Reading an Antibody Interface One Mutation at a Time: Binders to a HicB Family Antitoxin

The target is a toxin-antitoxin system HicB family antitoxin from Verrucomicrobiota, and the binder is an antibody variable fragment with a heavy and a light chain.

Target sequence: MTRKQIKAQAAHYAKFVEWSDEDQCFIGRCPEIMAGGVHGGDEARVYAELCQAVEEMVGLIHTDGHAMPDPLGKKDFSGKFVLRVEPAMHHRLAAKALAAGESLNSFCVKTLVKA

Starting antibody, heavy and light variable domains: VH: EVQLQQSGAELVKPGASVKLSCTASGFSITSSDMHWVKQRPEQGLEWIGRIRSSDGLTKYDPKFQGKATITADTSSNTAYLQLSSLTSEDTAVYYCARLFGYPYWGQGTTLTVSS VL: DIVLTQSQKFMSTSVGDRVSVTCKASQNIDQFLAWYQQKPGQSPKALIYSASNRFSGVPDRFTGSGSGTDFTLTISNVQSEDLAEYFCQQFYSSPYTFGGGTKLEIK

Predicted structure:
Amino acid sequence: MTRKQIKAQAAHYAKFVEWSDEDQCFIGRCPEIMAGGVHGGDEARVYAELCQAVEEMVGLIHTDGHAMPDPLGKKDFSGKFVLRVEPAMHHRLAAKALAAGESLNSFCVKTLVKA
Amino acid sequence: EVQLQQSGAELVKPGASVKLSCTASGFSITSSDMHWVKQRPEQGLEWIGRIRSSDGLTKYDPKFQGKATITADTSSNTAYLQLSSLTSEDTAVYYCARLFGYPYWGQGTTLTVSS
Amino acid sequence: DIVLTQSQKFMSTSVGDRVSVTCKASQNIDQFLAWYQQKPGQSPKALIYSASNRFSGVPDRFTGSGSGTDFTLTISNVQSEDLAEYFCQQFYSSPYTFGGGTKLEIK
Repeated sequence: MTRKQIKAQAAHYAKFVEWSDEDQCFIGRCPEIMAGGVHGGDEARVYAELCQAVEEMVGLIHTDGHAMPDPLGKKDFSGKFVLRVEPAMHHRLAAKALAAGESLNSFCVKTLVKA
Repeated sequence: EVQLQQSGAELVKPGASVKLSCTASGFSITSSDMHWVKQRPEQGLEWIGRIRSSDGLTKYDPKFQGKATITADTSSNTAYLQLSSLTSEDTAVYYCARLFGYPYWGQGTTLTVSS
Repeated sequence: DIVLTQSQKFMSTSVGDRVSVTCKASQNIDQFLAWYQQKPGQSPKALIYSASNRFSGVPDRFTGSGSGTDFTLTISNVQSEDLAEYFCQQFYSSPYTFGGGTKLEIK
């Protein structure tokens, strides 16, 4: 792969940087393609280092002749999944949906949209 | 090819100090955190700590605070683990690892603390 | 500290079988869990990252599943070379703790 192709592939993987109270620093992560995280005190620098690390990982996978992980943005999602909740939570959601005149699914979808 | 080459087995007396080394090839230790892990048959794997060699930023498991000191020499591409005030509880195999991105582990260094 | 519990320390199986190794976290760790294989006399080898993604070069018979607190490594069509100890490690927060390990024996 060329450097341009590596950068294009790496751009598809979701990257995020968050403050960790436990580690007392920023942690940059890209769980679709990498384990662990990049640590540091400067958020922008952590993000830049994370981008470089993802590019290195893309290059390594290609050189080893292995399949590139599919990024979430290119995956097909059915829109169906199982959510397990405590019985008390299930009861409250069902009661709220009934009070709102909605199915449990419809009520939950409206609530999840606010996330 | 990424490799982590660790220093040879050590036999040391209680109360002494030892410094174990881990030399990387195929990548710069400035591009990722270097980790140290202790392994004993009955206690399993224990994470000791990590270093970001680019600025010397370290983090330790509290159990190893005061026992372990992790350092790096970027010019030799080598990470170090120093253990002080050795006791029989420090007898173990010690691994260095790159746990960010694709994980690579060194071959391990056996430390025996014997009176 | 986040405690990872692998409830079965030893498992015995036969070639061709399907086995499942479990790892339970003491708190939510999202998907930030990896699985390792360690053969006798060797250093750990990475199998799974982010709970369910195989590292490149890992056979398809190894699958990871779970999120939050309950995680499973499943080995389908077990082969004789799968004789090893398997353990999990969390990357949610330091210290990056390990599970106690599960030794798989092939009878």

Every structure and every verdict on binding below comes from computed models of the complex, not from measurement, so whether any of these antibodies really binds is unknown. Residues are numbered sequentially along each chain.

The first mutant changes one residue in the second CDR loop of the heavy chain, Arg50Tyr. It outperforms the starting antibody in silico and becomes the parent sequence. Arg50 packs against target His39, and Tyr50 does the same, while heavy Asp33 and Arg52 now also pack on His39 and heavy Pro103 reaches target Ala35. A likely reason is that an aromatic ring suits the histidine better than a flexible charged chain does.

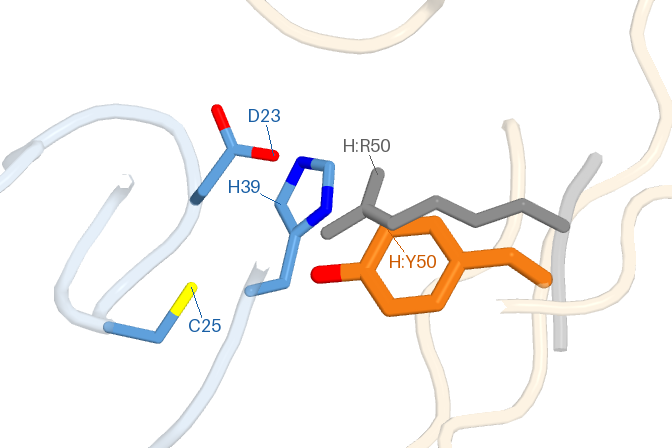
Heavy Arg50Tyr, with the old side chain in gray, the new one in orange and target residues Asp23, Cys25 and His39 in blue. The close-ups each come from a single predicted structure, whose polar contacts are dashed; the discussion ignores those that don't recur across predictions.

The next mutant combines heavy Arg52Lys and Asp55Glu, both in the second CDR, with light Phe32Trp in the first CDR. It is predicted to bind better than the parent sequence and replaces it. Arg52 packs on target His39 and Gly40; Lys52 instead hydrogen-bonds to the backbone of His39 and forms a salt bridge with target Glu49. Asp55 only grazes Gly41, whereas the longer Glu55 packs on Gly40 and hydrogen-bonds to the backbone of Gly41. Light Trp32 stays on target Arg29 and Pro31, as Phe32 did. The new polar contacts in the heavy chain may account for the gain, but the three mutations arrive together and cannot be ranked.

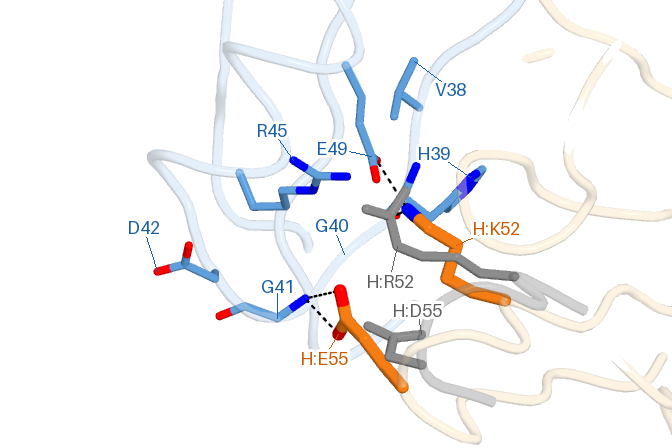
Heavy Arg52Lys and Asp55Glu, drawn with target residues Val38, His39, Gly40, Gly41, Asp42, Arg45 and Glu49.

Now consider heavy Ser31Tyr, in the first CDR. The calculation finds it about level with the parent sequence, which therefore stays. Ser31 has only marginal contact with target Glu49, and Tyr31 packs against it. The added surface seems to buy little, perhaps because a charged glutamate offers an aromatic ring no greasy partner.

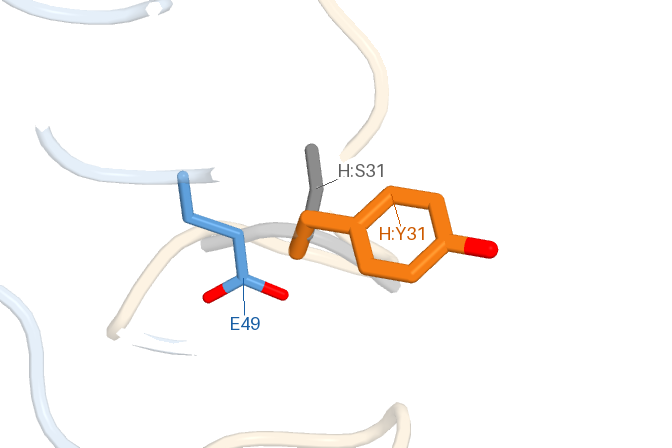
Heavy Ser31Tyr, shown beside target Glu49.

The same position changes again in a double mutant, heavy Ser31Met with heavy Arg98Lys, the latter in the third CDR. This one is predicted to bind worse, and the parent sequence is kept. Met31 merely brushes target Gln52. Arg98 makes a salt bridge with target Glu56 in the parent, while Lys98 finds no steady partner, even though it carries the same charge. Heavy Lys59 also loses its salt bridge with target Glu22. Fewer paired charges could explain the drop, though the two mutations are not separated.

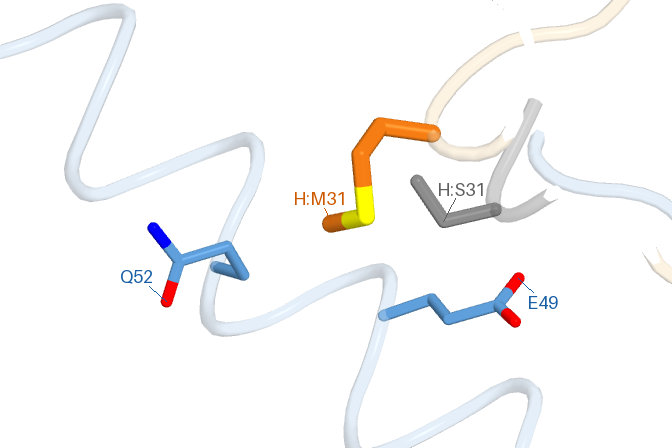
Heavy Ser31Met, with target residues Glu49 and Gln52.

Heavy Pro103Val, also in the third CDR, is a single mutation. It underperforms the parent sequence in silico and is not carried forward. Pro103 packs on target Ala35, and Val103 scarcely meets it. Further away, heavy Tyr50 loses its hydrogen bond to target Asp23, Lys59 its salt bridge with Glu22, and light Phe55 its packing on Met57. Both side chains are nonpolar and similar in size, so the substitution itself does not make the reason obvious; the scattered losses are the best clue.

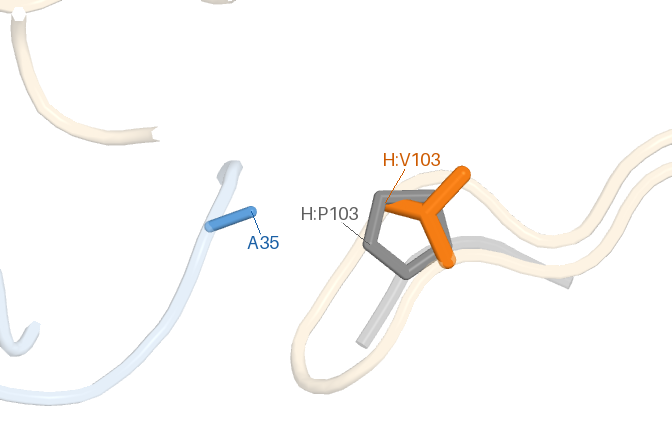
Heavy Pro103Val, next to target Ala35.

A triple mutant follows: heavy Ser31Arg, heavy Tyr102Ile and light Asp30Trp. It is strongly disfavored by the calculation, and the parent sequence stands. Arg31 sits near target Gln52 without pairing with an acid, and light residue 30 has no steady target contact before or after. Tyr102, in the third heavy CDR, packs on target Met57 and Leu60; Ile102 keeps only Met57. A smaller side chain probably covers this greasy patch less well, but the salt bridges of Arg98 and Lys59 vanish too, so the blame is shared.

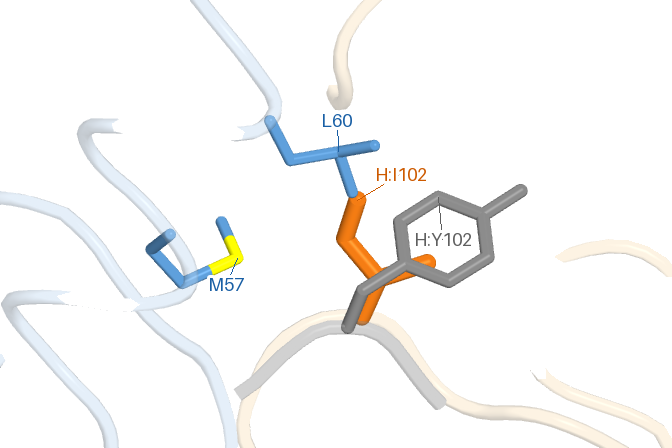
Heavy Tyr102Ile, against target residues Met57 and Leu60.

Another triple mutant pairs heavy Leu57Ile and Tyr102Asn with light Ser94Leu. Its predicted binding is far worse than that of the parent sequence, which remains in place. Leu57 packs on target Cys25 and Gly40, and Ile57 loses both. Asn102 still touches Met57 and Leu60, so contact alone is not the issue there; a polar amide may simply be a poor match for two greasy residues. Light Leu94 packs on target Asp23 and bonds to it through its backbone, but gives up the side-chain hydrogen bond that Ser94 makes. No single mutation can be held responsible.

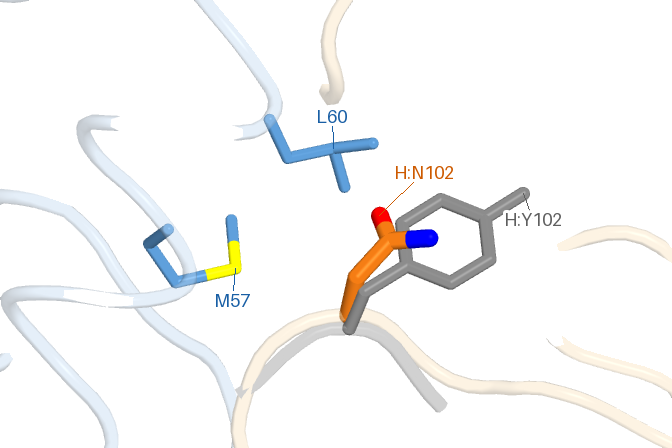
Heavy Tyr102Asn, shown with target residues Met57 and Leu60.

The next mutant removes two positive charges from the second heavy CDR: Lys52Leu and Lys59Ser. The calculation places it far below the parent sequence, which is retained. Lys52 holds target Glu49 and the backbone of His39, while Leu52 hardly meets His39. Lys59 holds Glu22 by both its backbone and its side chain, and Ser59 reaches nothing steadily. Heavy Asp33 also lets go of His39. Losing two lysines that face acids is a plausible cause, although the pair does not show which matters more.

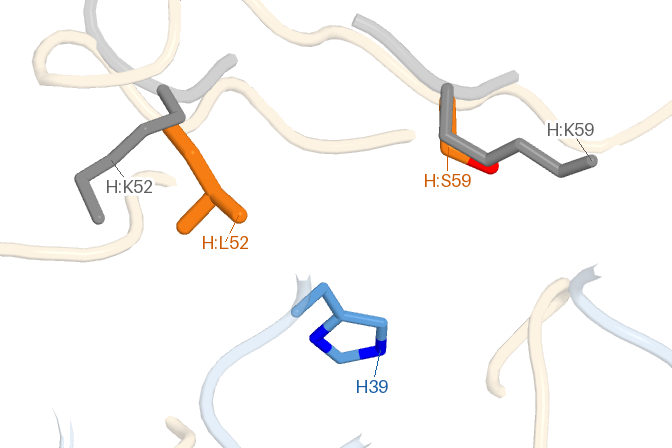
Heavy Lys52Leu and Lys59Ser, with the old binder laid onto the new pose and target His39 drawn.

Two residues that share target His39 change together in heavy Asp33Pro with light Tyr96Arg. The double mutant is predicted to bind far worse, and the parent sequence is unchanged. Asp33, in the first heavy CDR, hydrogen-bonds to the side chain and backbone of His39 and packs on it; Pro33 has no steady contact. Tyr96, in the third light CDR, also bonds to and packs on His39, but Arg96 only skims it and Gly37. Proline's side chain cannot form hydrogen bonds, which probably contributes, yet the two losses are not disentangled.

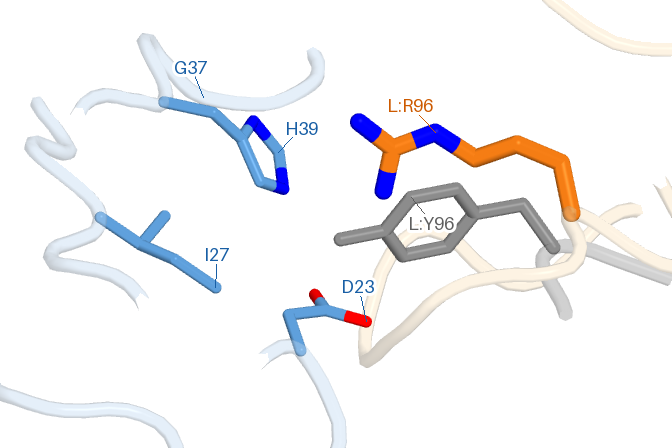
Light Tyr96Arg, with target residues Asp23, Ile27, Gly37 and His39.

Heavy Tyr50Val tests position 50 by itself. The result is a large predicted loss relative to the parent sequence, which is kept. Tyr50 hydrogen-bonds to target Asp23 and packs on His39; Val50 does neither. Asp33 loses its bond to the His39 backbone, and Leu57 its packing on Cys25. Valine is small and has neither a ring nor a hydroxyl group, so it likely cannot replace either role of the tyrosine.

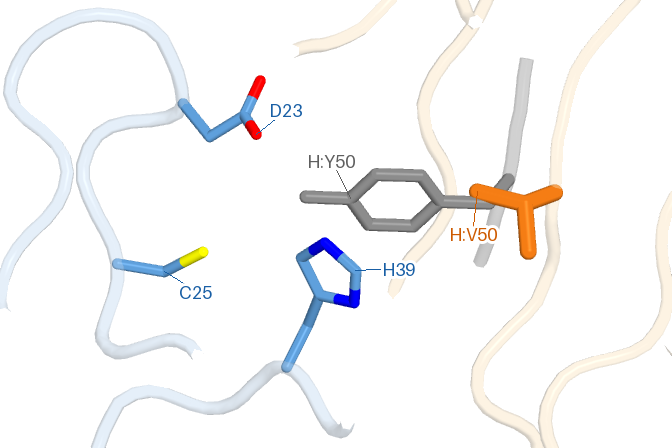
Heavy Tyr50Val, near target residues Asp23, Cys25 and His39.

Heavy Leu99Arg is another single mutation, this time in the third CDR. It is disfavored by the calculation, and the parent sequence holds. The result is instructive because the new residue looks busy: Leu99 only grazes target Ala35 and Gly36, while Arg99 packs on Val38 and Ala53 and forms a salt bridge with Glu56. Against that, Tyr50 loses its bond to Asp23, Pro103 its packing on Ala35, and light Ser50 its packing on Pro31. Glu56 already has Arg98 as a partner in the parent, so a second positive charge may add little.

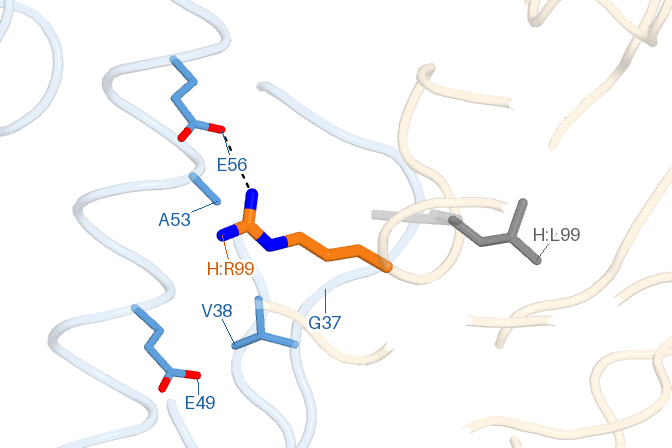
Heavy Leu99Arg, among target residues Gly37, Val38, Glu49, Ala53 and Glu56.

The next mutant joins heavy Tyr50Arg and Lys52Leu with light Trp32Phe. It is predicted to bind worse than the parent sequence and is set aside. Arg50 gains a salt bridge with target Asp23 but no longer packs on His39. Leu52 packs on His39 but loses Glu49 and the hydrogen bond to the His39 backbone. Light Phe32 keeps the tryptophan's contacts with Arg29 and Pro31. One ion pair is gained and another lost, so the net charge pairing hardly improves, and the missing aromatic contact at position 50 may tip the balance.

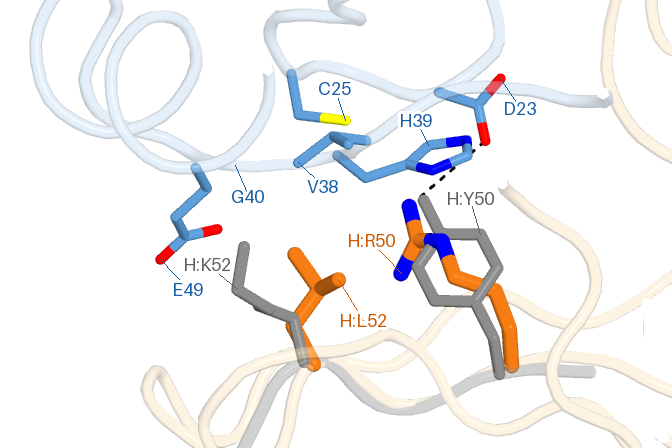
Heavy Tyr50Arg and Lys52Leu, with target residues Asp23, Cys25, Val38, His39, Gly40 and Glu49.

Heavy Tyr104Arg lies near the end of the third CDR. In silico it performs about as well as the parent sequence, so nothing is carried forward. Both Tyr104 and Arg104 have only slight contact with target Leu60, and light Tyr96 picks up a hydrogen bond to Asp23. A residue with so little contact probably has little to lose, even when its charge changes.

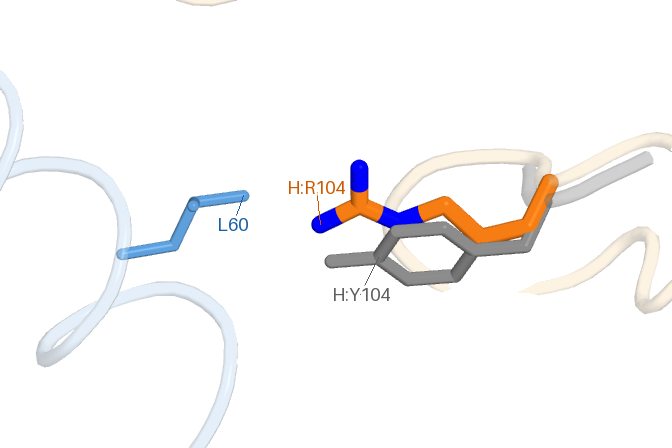
Heavy Tyr104Arg, beside target Leu60.

A further triple mutant carries heavy Leu99Asn, heavy Pro103Phe and light Asp30Tyr. It falls far behind the parent sequence in the calculation, and the parent stays. In the parent, Leu99 grazes Ala35 and Gly36, Pro103 packs on Ala35, and light Asp30 has no steady contact. For the mutant, the model does not settle on a trustworthy placement of the antibody. Its new contacts cannot be read, and no residue-level explanation is justified.

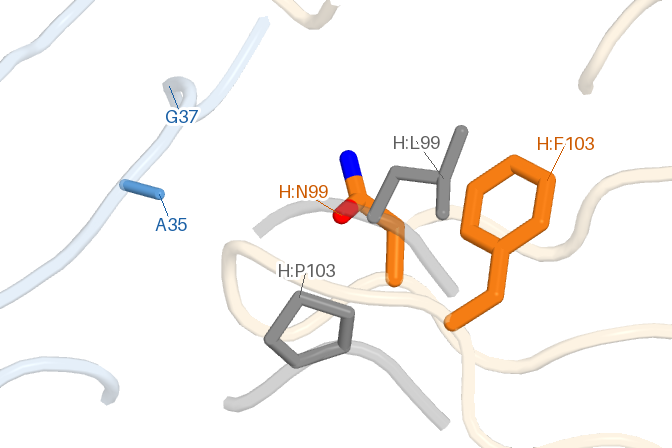
Heavy Leu99Asn and Pro103Phe, with target residues Ala35 and Gly37.

Three more mutations come together in heavy Arg98Trp, light Tyr92Asp and light Ser93Thr. The combination is predicted to bind far worse, leaving the parent sequence as it was. Trp98 cannot make the salt bridge that Arg98 has with target Glu56. Light Asp92 keeps its backbone hydrogen bond to Arg29 but sits close to Glu22, another negative charge. Thr93, by contrast, gains a hydrogen bond to Glu22 and packs on it. Unfavorable charge changes at positions 98 and 92 fit the result, but their shares are unknown.

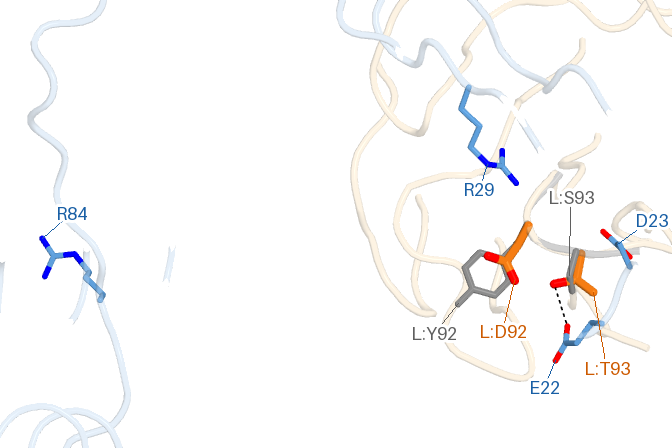
Light Tyr92Asp and Ser93Thr, around target residues Glu22, Asp23, Arg29 and Arg84.

The next double mutant is all in the light chain: Trp32Tyr and Phe91Trp. It is favored by the calculation and becomes the new parent sequence. Tyr32 packs on target Arg29 and Pro31, just as Trp32 did. Trp91, in the third CDR, keeps the backbone hydrogen bond to Arg29 and the packing on Gly36 that Phe91 had. Nearby, light Gln31 now packs on Pro31, while light Asn53 loses a hydrogen bond to the Pro31 backbone. The larger ring at 91 may cover more surface, but the contacts barely change and do not clearly explain the gain.

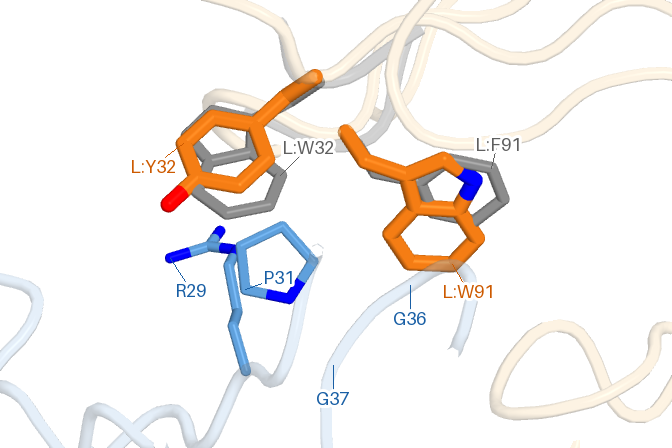
Light Phe91Trp and Trp32Tyr, with target residues Arg29, Pro31, Gly36 and Gly37.

Against this new parent, heavy Tyr50Asp is combined with light Tyr49Phe. The mutant is predicted to bind far worse and is dropped. Asp50 has no steady contact, and Asp33 loses all its contacts with His39. Light Phe49 still packs on target Glu32, Ile33, Met34 and Ala35, but lacks the hydroxyl that lets Tyr49 hydrogen-bond to the Glu32 backbone. A negative charge is an unlikely substitute at position 50, where the tyrosine's partner is the acid Asp23, though the light-chain mutation may also contribute.

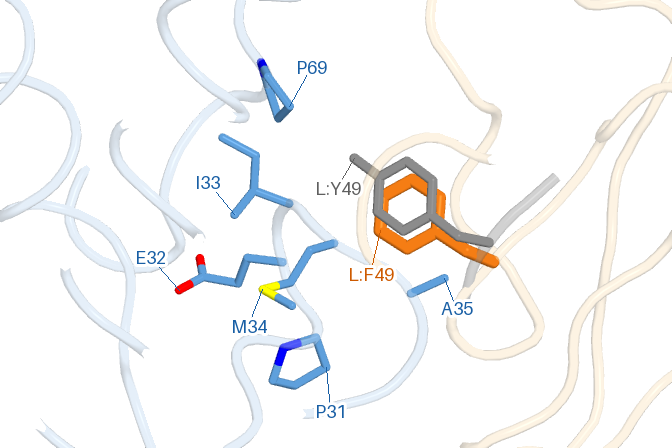
Light Tyr49Phe, with target residues Pro31, Glu32, Ile33, Met34, Ala35 and Pro69.

Heavy Tyr50Lys, heavy Tyr102Leu and light Tyr96Leu replace three tyrosines at once. The calculation strongly disfavors the result, and the parent sequence is retained. Lys50 hydrogen-bonds to His39 but loses the packing there and the bond to Asp23. Leu102 packs on Met57 instead of Leu60, and light Leu96 has no steady contact where Tyr96 both bonds to and packs on His39. Asp33 releases His39 as well. Tyrosine offers a ring and a hydroxyl together, which neither lysine nor leucine does, but the three effects cannot be told apart.

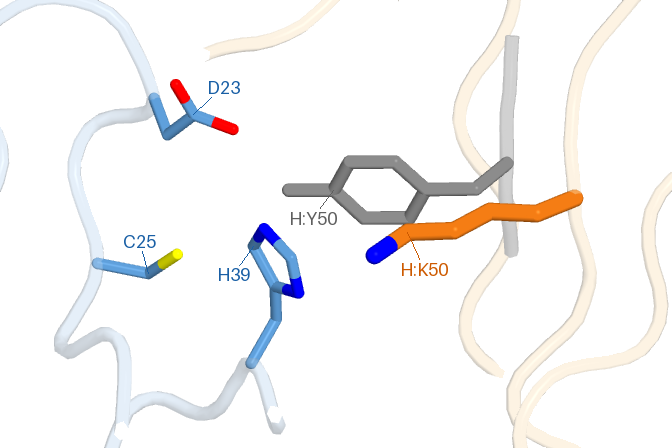
Heavy Tyr50Lys, near target residues Asp23, Cys25 and His39.

The parent sequence at this point is the best design overall, and it is predicted to bind far better than the starting antibody. It carries heavy Arg50Tyr, Arg52Lys and Asp55Glu, and light Phe32Tyr and Phe91Trp.

Best design, heavy and light variable domains: VH: EVQLQQSGAELVKPGASVKLSCTASGFSITSSDMHWVKQRPEQGLEWIGYIKSSEGLTKYDPKFQGKATITADTSSNTAYLQLSSLTSEDTAVYYCARLFGYPYWGQGTTLTVSS VL: DIVLTQSQKFMSTSVGDRVSVTCKASQNIDQYLAWYQQKPGQSPKALIYSASNRFSGVPDRFTGSGSGTDFTLTISNVQSEDLAEYFCQQWYSSPYTFGGGTKLEIK

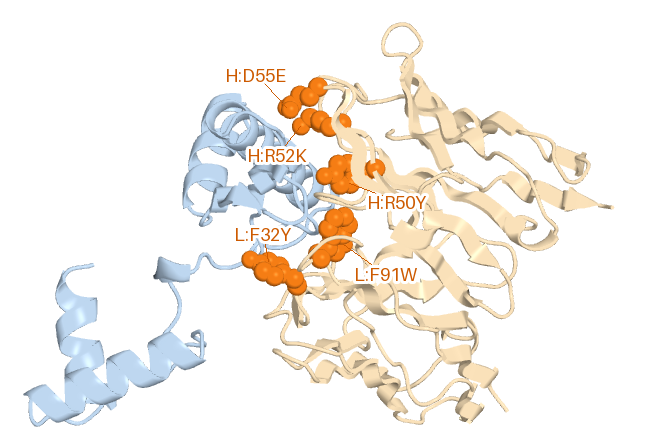
The whole final complex, with the target in pale blue, the binder in pale orange and the side chains that differ from the start as orange spheres.

What does this target want from a binder? The predictions favor a cluster of polar and aromatic residues around target His39. Heavy position 50 is the best supported: tyrosine improves on arginine, and valine alone brings a large loss. Aspartate, lysine and a return to arginine also do poorly, though always in company. Heavy Asp33 and light Tyr96 appear to support the same histidine, with less certainty because their replacements came in combinations.

Around that center, the target's acids call for positive charges. Heavy Lys52 faces Glu49, Lys59 faces Glu22 and Arg98 faces Glu56, and every mutant that removes one of these partnerships by substitution does worse, again never in isolation. Placement matters as much as charge: lysine does not replace arginine's contact at 98, and an extra arginine at 99 is predicted to hurt. Acids are best kept away from Glu22 and Asp23, whereas Glu55 seems acceptable when it reaches the Gly41 backbone.

Greasy contacts complete the picture. Heavy Tyr102 covers the Met57 and Leu60 patch, where isoleucine, asparagine and leucine all appear in poor combinations. Pro103 suits Ala35 better than valine does. In the light chain, an aromatic residue at 32 lies on Arg29 and Pro31, tryptophan at 91 is found in the best design, and Tyr49 spans Glu32 to Ala35. Heavy positions 31 and 104 look tolerant, since tyrosine at 31 and arginine at 104 change little, so they offer room to vary but little sign of gain. Above all, the predictions favor judging a mutation by what the whole interface keeps, not only by the contacts the new side chain makes.